# Editing a nanobody against the flagellar assembly factor FliW

The surface this nanobody covered on bacterial FliW was mostly loops: a stretch carrying a histidine, a lysine and two phenylalanines, and a proline-rich stretch with a glutamate, with aliphatic side chains nearby. Every structure below, and every gain, loss or tie, was estimated by computation rather than measured.

Target: MLTVSTTRFGDILIEEDRVIHFPEGLLGFPDQKAFIIQQHKPGSFFYWLQSINLPYLAFVIINPFLGEKDYLKELPPSDQLYFNGIEDGHTLALALVTIKPESVPPLTMNLVGPVIINLENRIGRQVVLSTTRFSCRHPLVLAQ

Starting nanobody: EVQLVESGGGLVQAGGSLRLSCVASGISGMSLLMAWYRQPPGNERDWVATIEGDGTRYADSVKGRFTVSRDNAKNTLYLQMNSLEPEDTATYYCWDAEYIIWGQGTLVTVSS

This is the structural model for those sequences.
């Protein structure tokens, strides 16, 4: 069991196998190599990619397929390779969310720089796609 | 199912006040970030006010006249609107960031 200090959730006690290792860190945070995924409350679409080392460092993340159901199909074949294993549940793909209520739209997700996690070994990375179809500030509107 | 239901809109004379309510149902607790928007007739939806944790922020056009607040025990977000002007006429919408959902709106009409 591991205790993770967070500014948003207090101290939380987790199993060590919940830790996701990012050998290259995240863009802008190359020294932050260990994270957990934390849910604020049941039924929310938002999750938090929380650093285990820096209590105040967390990123809001979402399943990109909730806002863009054809995300994978609309990518070039070279980009699609990063998503191998997603259909059989071995790969998890997540988009970073930016929240700016003053803006139109108030929610955007980064579809150019997804976080890709291998669920079998819990290794994650943030990749940069070559796509021109999507944006790093893609409007987040849920499909009906 | 999560739903937001606004109420408290109506017809009011310029200079008057109204208090809008947004009741959230189907939730396990109030979201950290919620906001009010408004859509004037024939216009785009505009941001009005945000509450995030302990903090509040307001559009310049309503600052000093409108106050956003909430009652977590009642799962209700409020907008107190004072010193109303005809330009405040709009449908007012409640928005929840974490559930990514809008209310259906409540109409406010401010007559001169």
């Amino acid at each position: 069991m591991l205790t993770v200090s967070t500014t948003r959730f207090g101290d939380i006690l987790i199993e060590e196998d919940r830790v996701i290792h990012f050998p290259e860190g995240l863009l802008g945070f190359p020294d932050q190599k260990a994270f957990i995924i934390q849910q604020h409350k049941p039924g929310s679409f938002f999750y938090w990619l929380q650093s285990i080392n820096l209590p105040y460092l967390a990123f809001v993340i979402i399943n990109p397929f909730l806002g863009e159901k054809d995300y994978l199909k609309e990518l070039p074949p070279s980009d699609q390779l990063y998503f191998n294993g997603i259909e059989d549940g071995h790969t998890l793909a997540l988009a970073l969310v930016t929240i700016k209520p003053e803006s139109v739209p108030p929610l955007t997700m980064n579809l150019v720089g997804p976080v890709i996690i291998n669920l079998e070994n819990r290794i994650g990375r943030q990749v940069v796609l070559s796509t021109t179809r999507f944006s790093c500030r893609h409007p987040l509107v849920l499909a009906q | 199912e999560v739903q937001l239901v606004e109420s408290g809109g109506g017809l009011v004379q310029a200079g008057g006040s109204l208090r809008l309510s947004c009741v959230a149902s189907g939730i396990s607790g109030m979201s950290l970030l919620m906001a009010w928007y408004r859509q004037p007739p024939g216009n785009e939806r505009d941001w009005v006010a945000t509450i995030e944790g302990d903090g509040t922020r307001y559009a310049d056009s309503v600052k000093g006249r409108f106050t956003v607040s909430r009652d977590n025990a009642k799962n209700t977000l409020y907008l107190q609107m004072n010193s109303l002007e005809p330009e405040d006429t709009a449908t007012y919408y409640c928005w929840d960031a974490e559930y990514i959902i809008w209310g259906q709106g409540t109409l406010v009409t401010v007559s001169s």

Numbering is sequential along each chain, with no antibody scheme applied. Each step edited the baseline, meaning the best binder found up to that point.

## Step 1: L33S

With L33S, engagement with the target was predicted to be impaired. In CDR1, L33 had rested against target I99 and P101, which serine hardly reached. Binder A97 picked up a contact with I99, but that apparently did not replace the lost nonpolar surface. Leucine stayed.

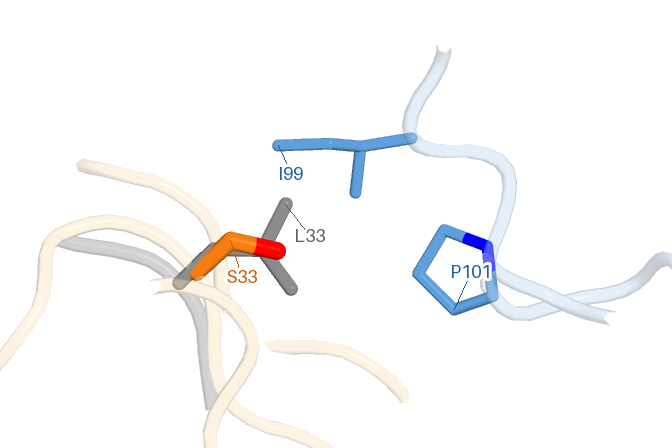
L33S beside target I99 and P101, with the old side chain gray, the new one orange and target residues blue. In every panel, a dashed line is a polar contact in that particular model; the description keeps to bonds found in a majority of the models.

## Step 2: G29A

After G29A, the complex was expected to form less readily. This CDR1 glycine had grazed target K41, while alanine made no lasting contact. Hydrogen bonds from binder S28 and E98 to the target backbone disappeared, as did packing of binder W95 on target P101, though framework Y37 gained contacts. These scattered shifts gave no clear cause, and the edit was dropped.

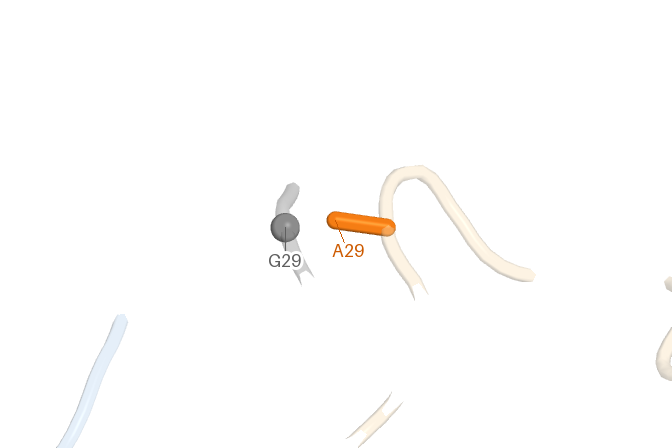
G29A, with no target residue near enough to be drawn.

## Step 3: L33P/Y99E

L33P/Y99E looked about neutral for predicted binding. Proline kept the CDR1 packing on target I99 and P101 that serine had lost. In CDR3, position 99 traded tyrosine's packing on target K41, G43 and S44 for a salt bridge to K41. The edits may each have been harmless or may have cancelled out, and the baseline stood.

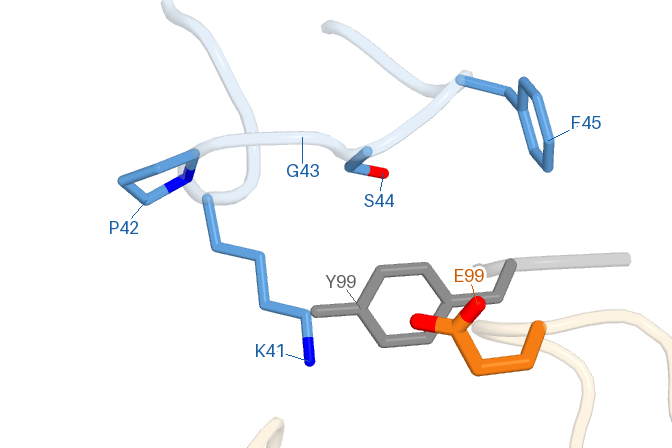
Y99E with target K41, P42, G43, S44 and F45.

## Step 4: S31K

In the model, S31K made the binder far less sticky toward FliW. S31 in CDR1 had hydrogen-bonded to target K41, so lysine plausibly removed that bond and brought like charges together. The variant could not be placed reliably on the target, leaving that explanation unconfirmed, and it was discarded.

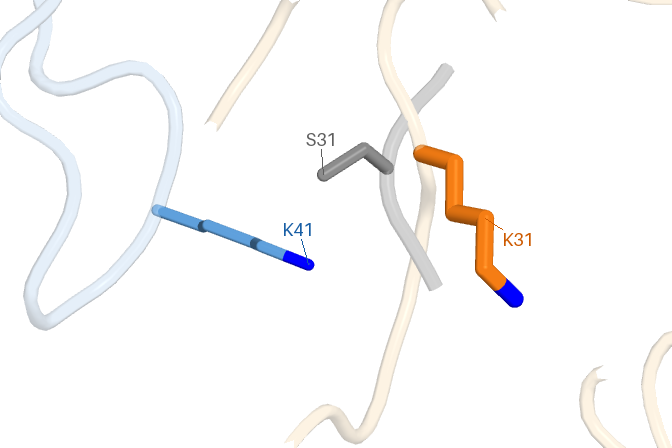
S31K next to target K41.

## Step 5: L32F

The L32F variant showed essentially unchanged predicted binding. CDR1 leucine had lain against target H40, whereas phenylalanine lay against target R8. Swapping partners seemed to bring no net benefit, so the baseline stayed.

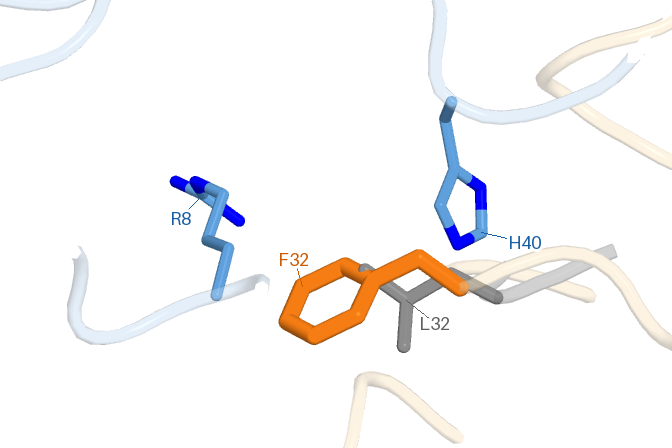
L32F with target R8 and H40.

## Step 6: G29E/M30D

With G29E/M30D, engagement was predicted to be roughly preserved. Both CDR1 positions went from brushing target K41 to hydrogen-bonding with it through their backbones. Neither new carboxylate formed a salt bridge, which may be why acids near a lysine brought so little. The pair was not kept.

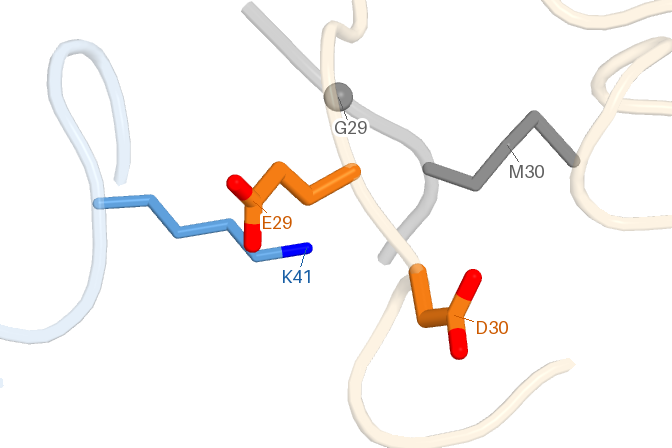
G29E and M30D near target K41.

## Step 7: S31D

After S31D, the complex was expected to form far less readily. Aspartate might seem a natural partner for target K41, but the serine's hydrogen bond gave way to a model with no dependable binding orientation. Since both charges failed here, the site probably favored a small, neutral side chain. Serine remained.

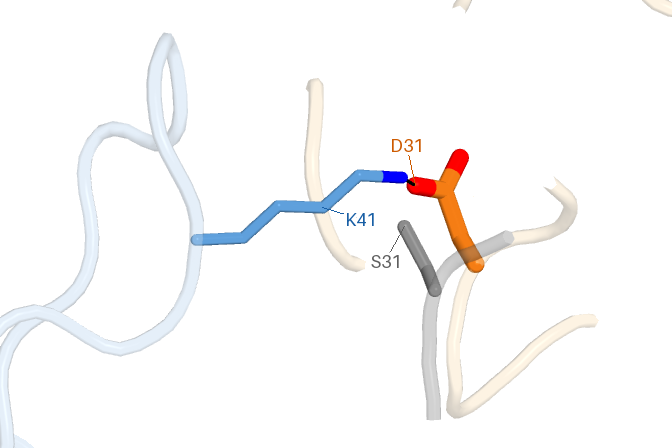
S31D next to target K41.

## Step 8: I100H

I100H appeared to hurt predicted binding badly. I100 in CDR3 had nestled among target F45, F46, L107, L140 and L142, a thoroughly hydrophobic group. A polar imidazole likely suited those neighbors poorly, although the resulting complex was too uncertain to inspect. The edit was rejected.

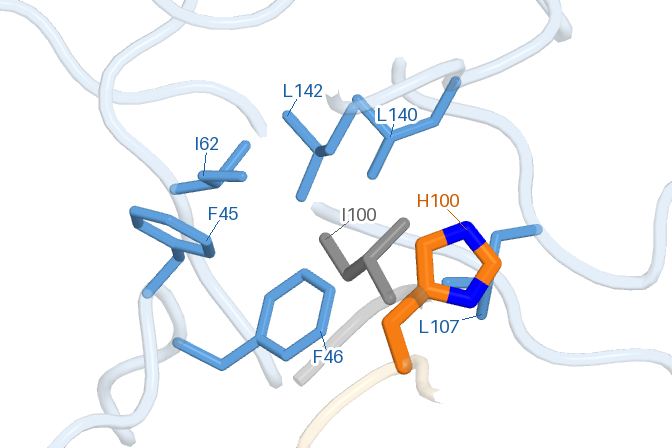
I100H among target F45, F46, I62, L107, L140 and L142.

## Step 9: Y99H

By the calculation, Y99H made the binder stickier, and it became the new baseline. Tyrosine's packing on target K41, G43 and S44 was gone, and histidine only skimmed target F45 and L142. Elsewhere, framework Y37 gained packing on target V104 and P106, and framework W102 reached P106, while binder W95 left target P101. The smaller ring may have let the nanobody settle differently, though similar Y37 contacts had not helped in step 2.

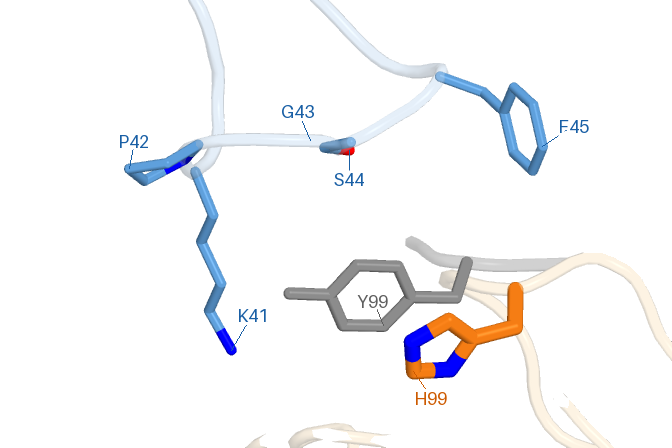
Y99H with target K41, P42, G43, S44 and F45.

## Step 10: E98D

The E98D variant showed about the same computed binding. The shorter acid in CDR3 kept both the hydrogen bond to target H40 and the salt bridge to target K41, and added packing on K41. The carboxylate seemed to matter more than its reach, and E98 was retained.

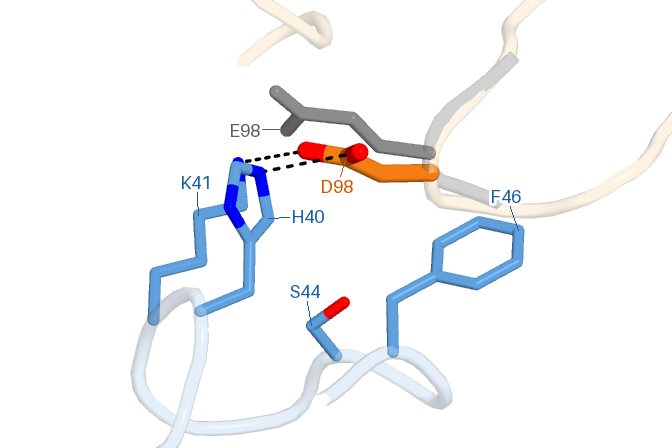
E98D with target H40, K41, S44 and F46.

## Step 11: I100W

With I100W, engagement was predicted to be severely impaired. Isoleucine had fitted into the target's hydrophobic cluster, but tryptophan yielded no trustworthy complex. Taken with I100H, this suggested that shape mattered as well as polarity, with the indole probably too bulky. Isoleucine stayed.

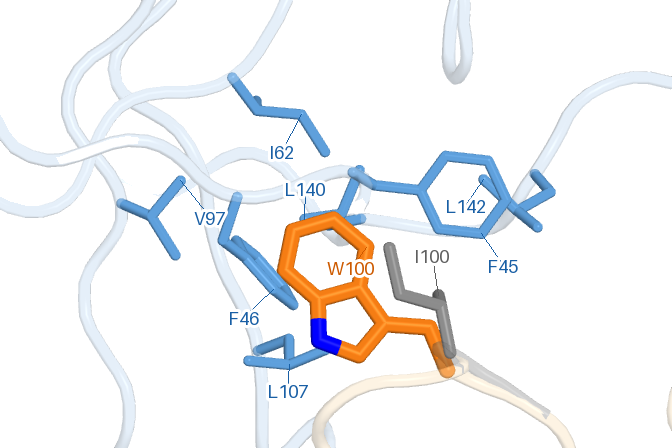
I100W overlaid on the baseline pose, with target F45, F46, I62, V97, L107, L140 and L142.

## Step 12: L33V/R57W

After L33V/R57W, the complex was expected to form much less readily. Binder L33 had touched target P101, and R57 in CDR2 had formed a salt bridge with target E102. Valine shortened one side chain and tryptophan removed the other's charge. With no reliable placement and neither edit tried alone, the blame could not be assigned. Both were dropped.

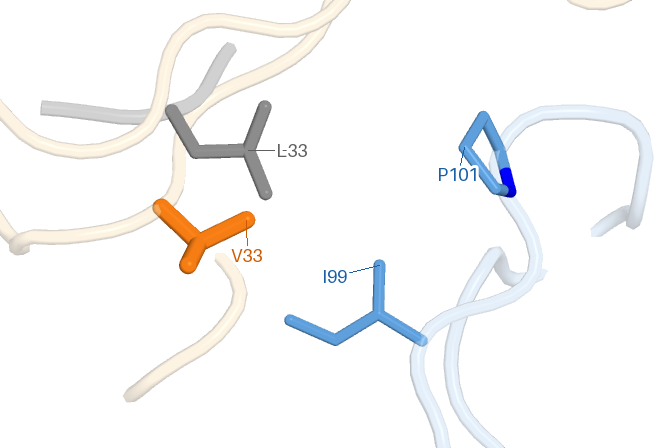
L33V beside target I99 and P101.

## Step 13: W95Y

W95Y looked very damaging to predicted binding. At the base of CDR3, tryptophan had covered target P106 and L107. Tyrosine reached only P106, and binder L33 also lost its contact with target P101. The smaller ring probably left this nonpolar patch underfilled, and the baseline was unchanged.

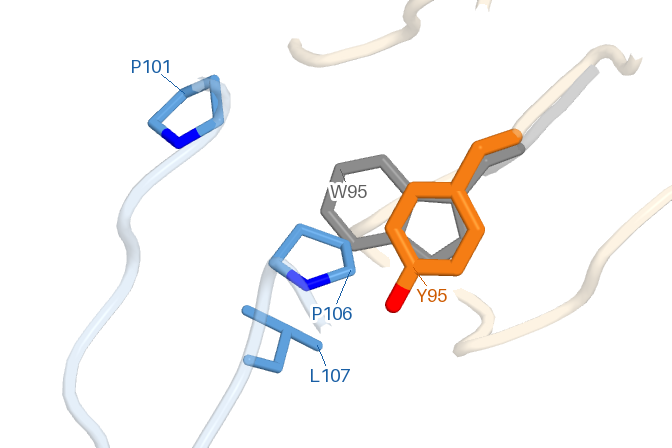
W95Y with target P101, P106 and L107.

## Step 14: L32D

In the model, L32D rendered the binder stickier, and it joined Y99H in the baseline. By now this CDR1 leucine had no persistent contact with FliW, and aspartate made none either. The contacts did not explain the gain.

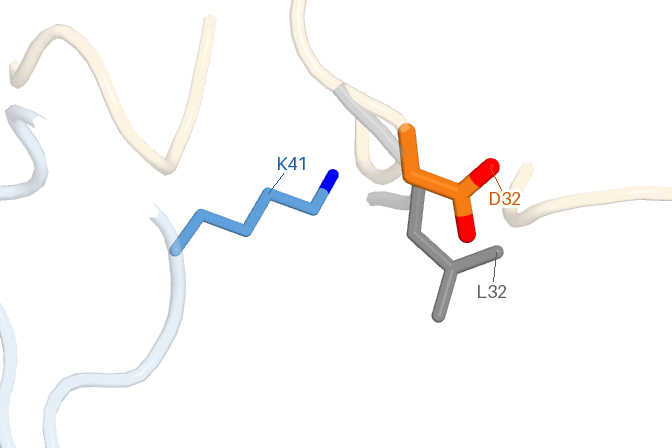
L32D with target K41.

## Step 15: H99F

The H99F variant showed poorer predicted binding. Both rings made only glancing contact with target F45 and L142, so the contacts offered no reason. Histidine had now outranked both tyrosine and phenylalanine, and it stayed.

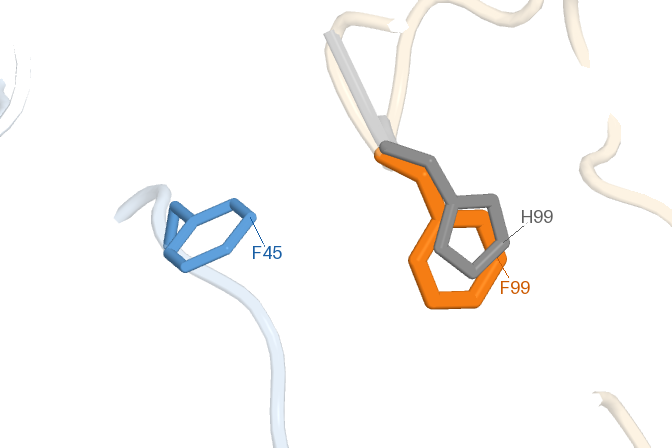
H99F near target F45.

## Step 16: W95Y/A97F

With W95Y/A97F, engagement was predicted to be enhanced, and both edits were kept. A97 in CDR3 had scarcely reached target F46 and L107, whereas phenylalanine spread across target I99, P101, P106 and L107. Binder Y95 held on to both P106 and L107, as tryptophan had. Given step 13, F97 plausibly filled space that the smaller tyrosine left open. A97F was never tried alone, however, so whether it needed W95Y remained unknown.

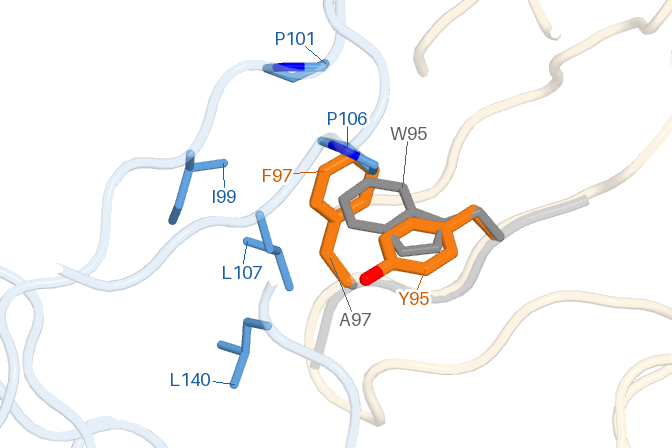
W95Y and A97F with target I99, P101, P106, L107 and L140.

## The final design and what FliW wants

The best design carried L32D/W95Y/A97F/Y99H. It ranked far above the start, with a confidently predicted interface.

Final nanobody: EVQLVESGGGLVQAGGSLRLSCVASGISGMSDLMAWYRQPPGNERDWVATIEGDGTRYADSVKGRFTVSRDNAKNTLYLQMNSLEPEDTATYYCYDFEHIIWGQGTLVTVSS

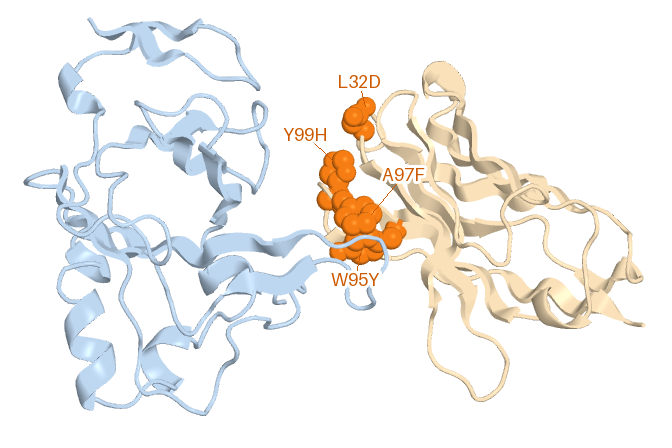
The whole final complex, with FliW pale blue, the binder pale orange and side chains that differ from the start as orange spheres.

The predictions favored a hydrophobic core supplied by CDR3: isoleucine at 100 against target F45, F46, L107, L140 and L142, and the aromatic pair Y95 and F97 over the patch formed by target I99, P101, P106 and L107. Binder Y37, R45, W47, T50 and W102, none of them edited, extended the coverage of that proline-rich loop. Charge pairs completed the interface, with an acid of either length at binder 98 meeting target K41, and binder R57 meeting target E102.

They also favored glycine at binder 29 over alanine, serine at 31 and a nonpolar residue such as leucine at 33, along with aspartate at 32 and histidine at 99 for less clear reasons. They argued against a charge at 31, a polar or oversized ring at 100, the L33V/R57W pair, and shrinking 95 without adding bulk at 97.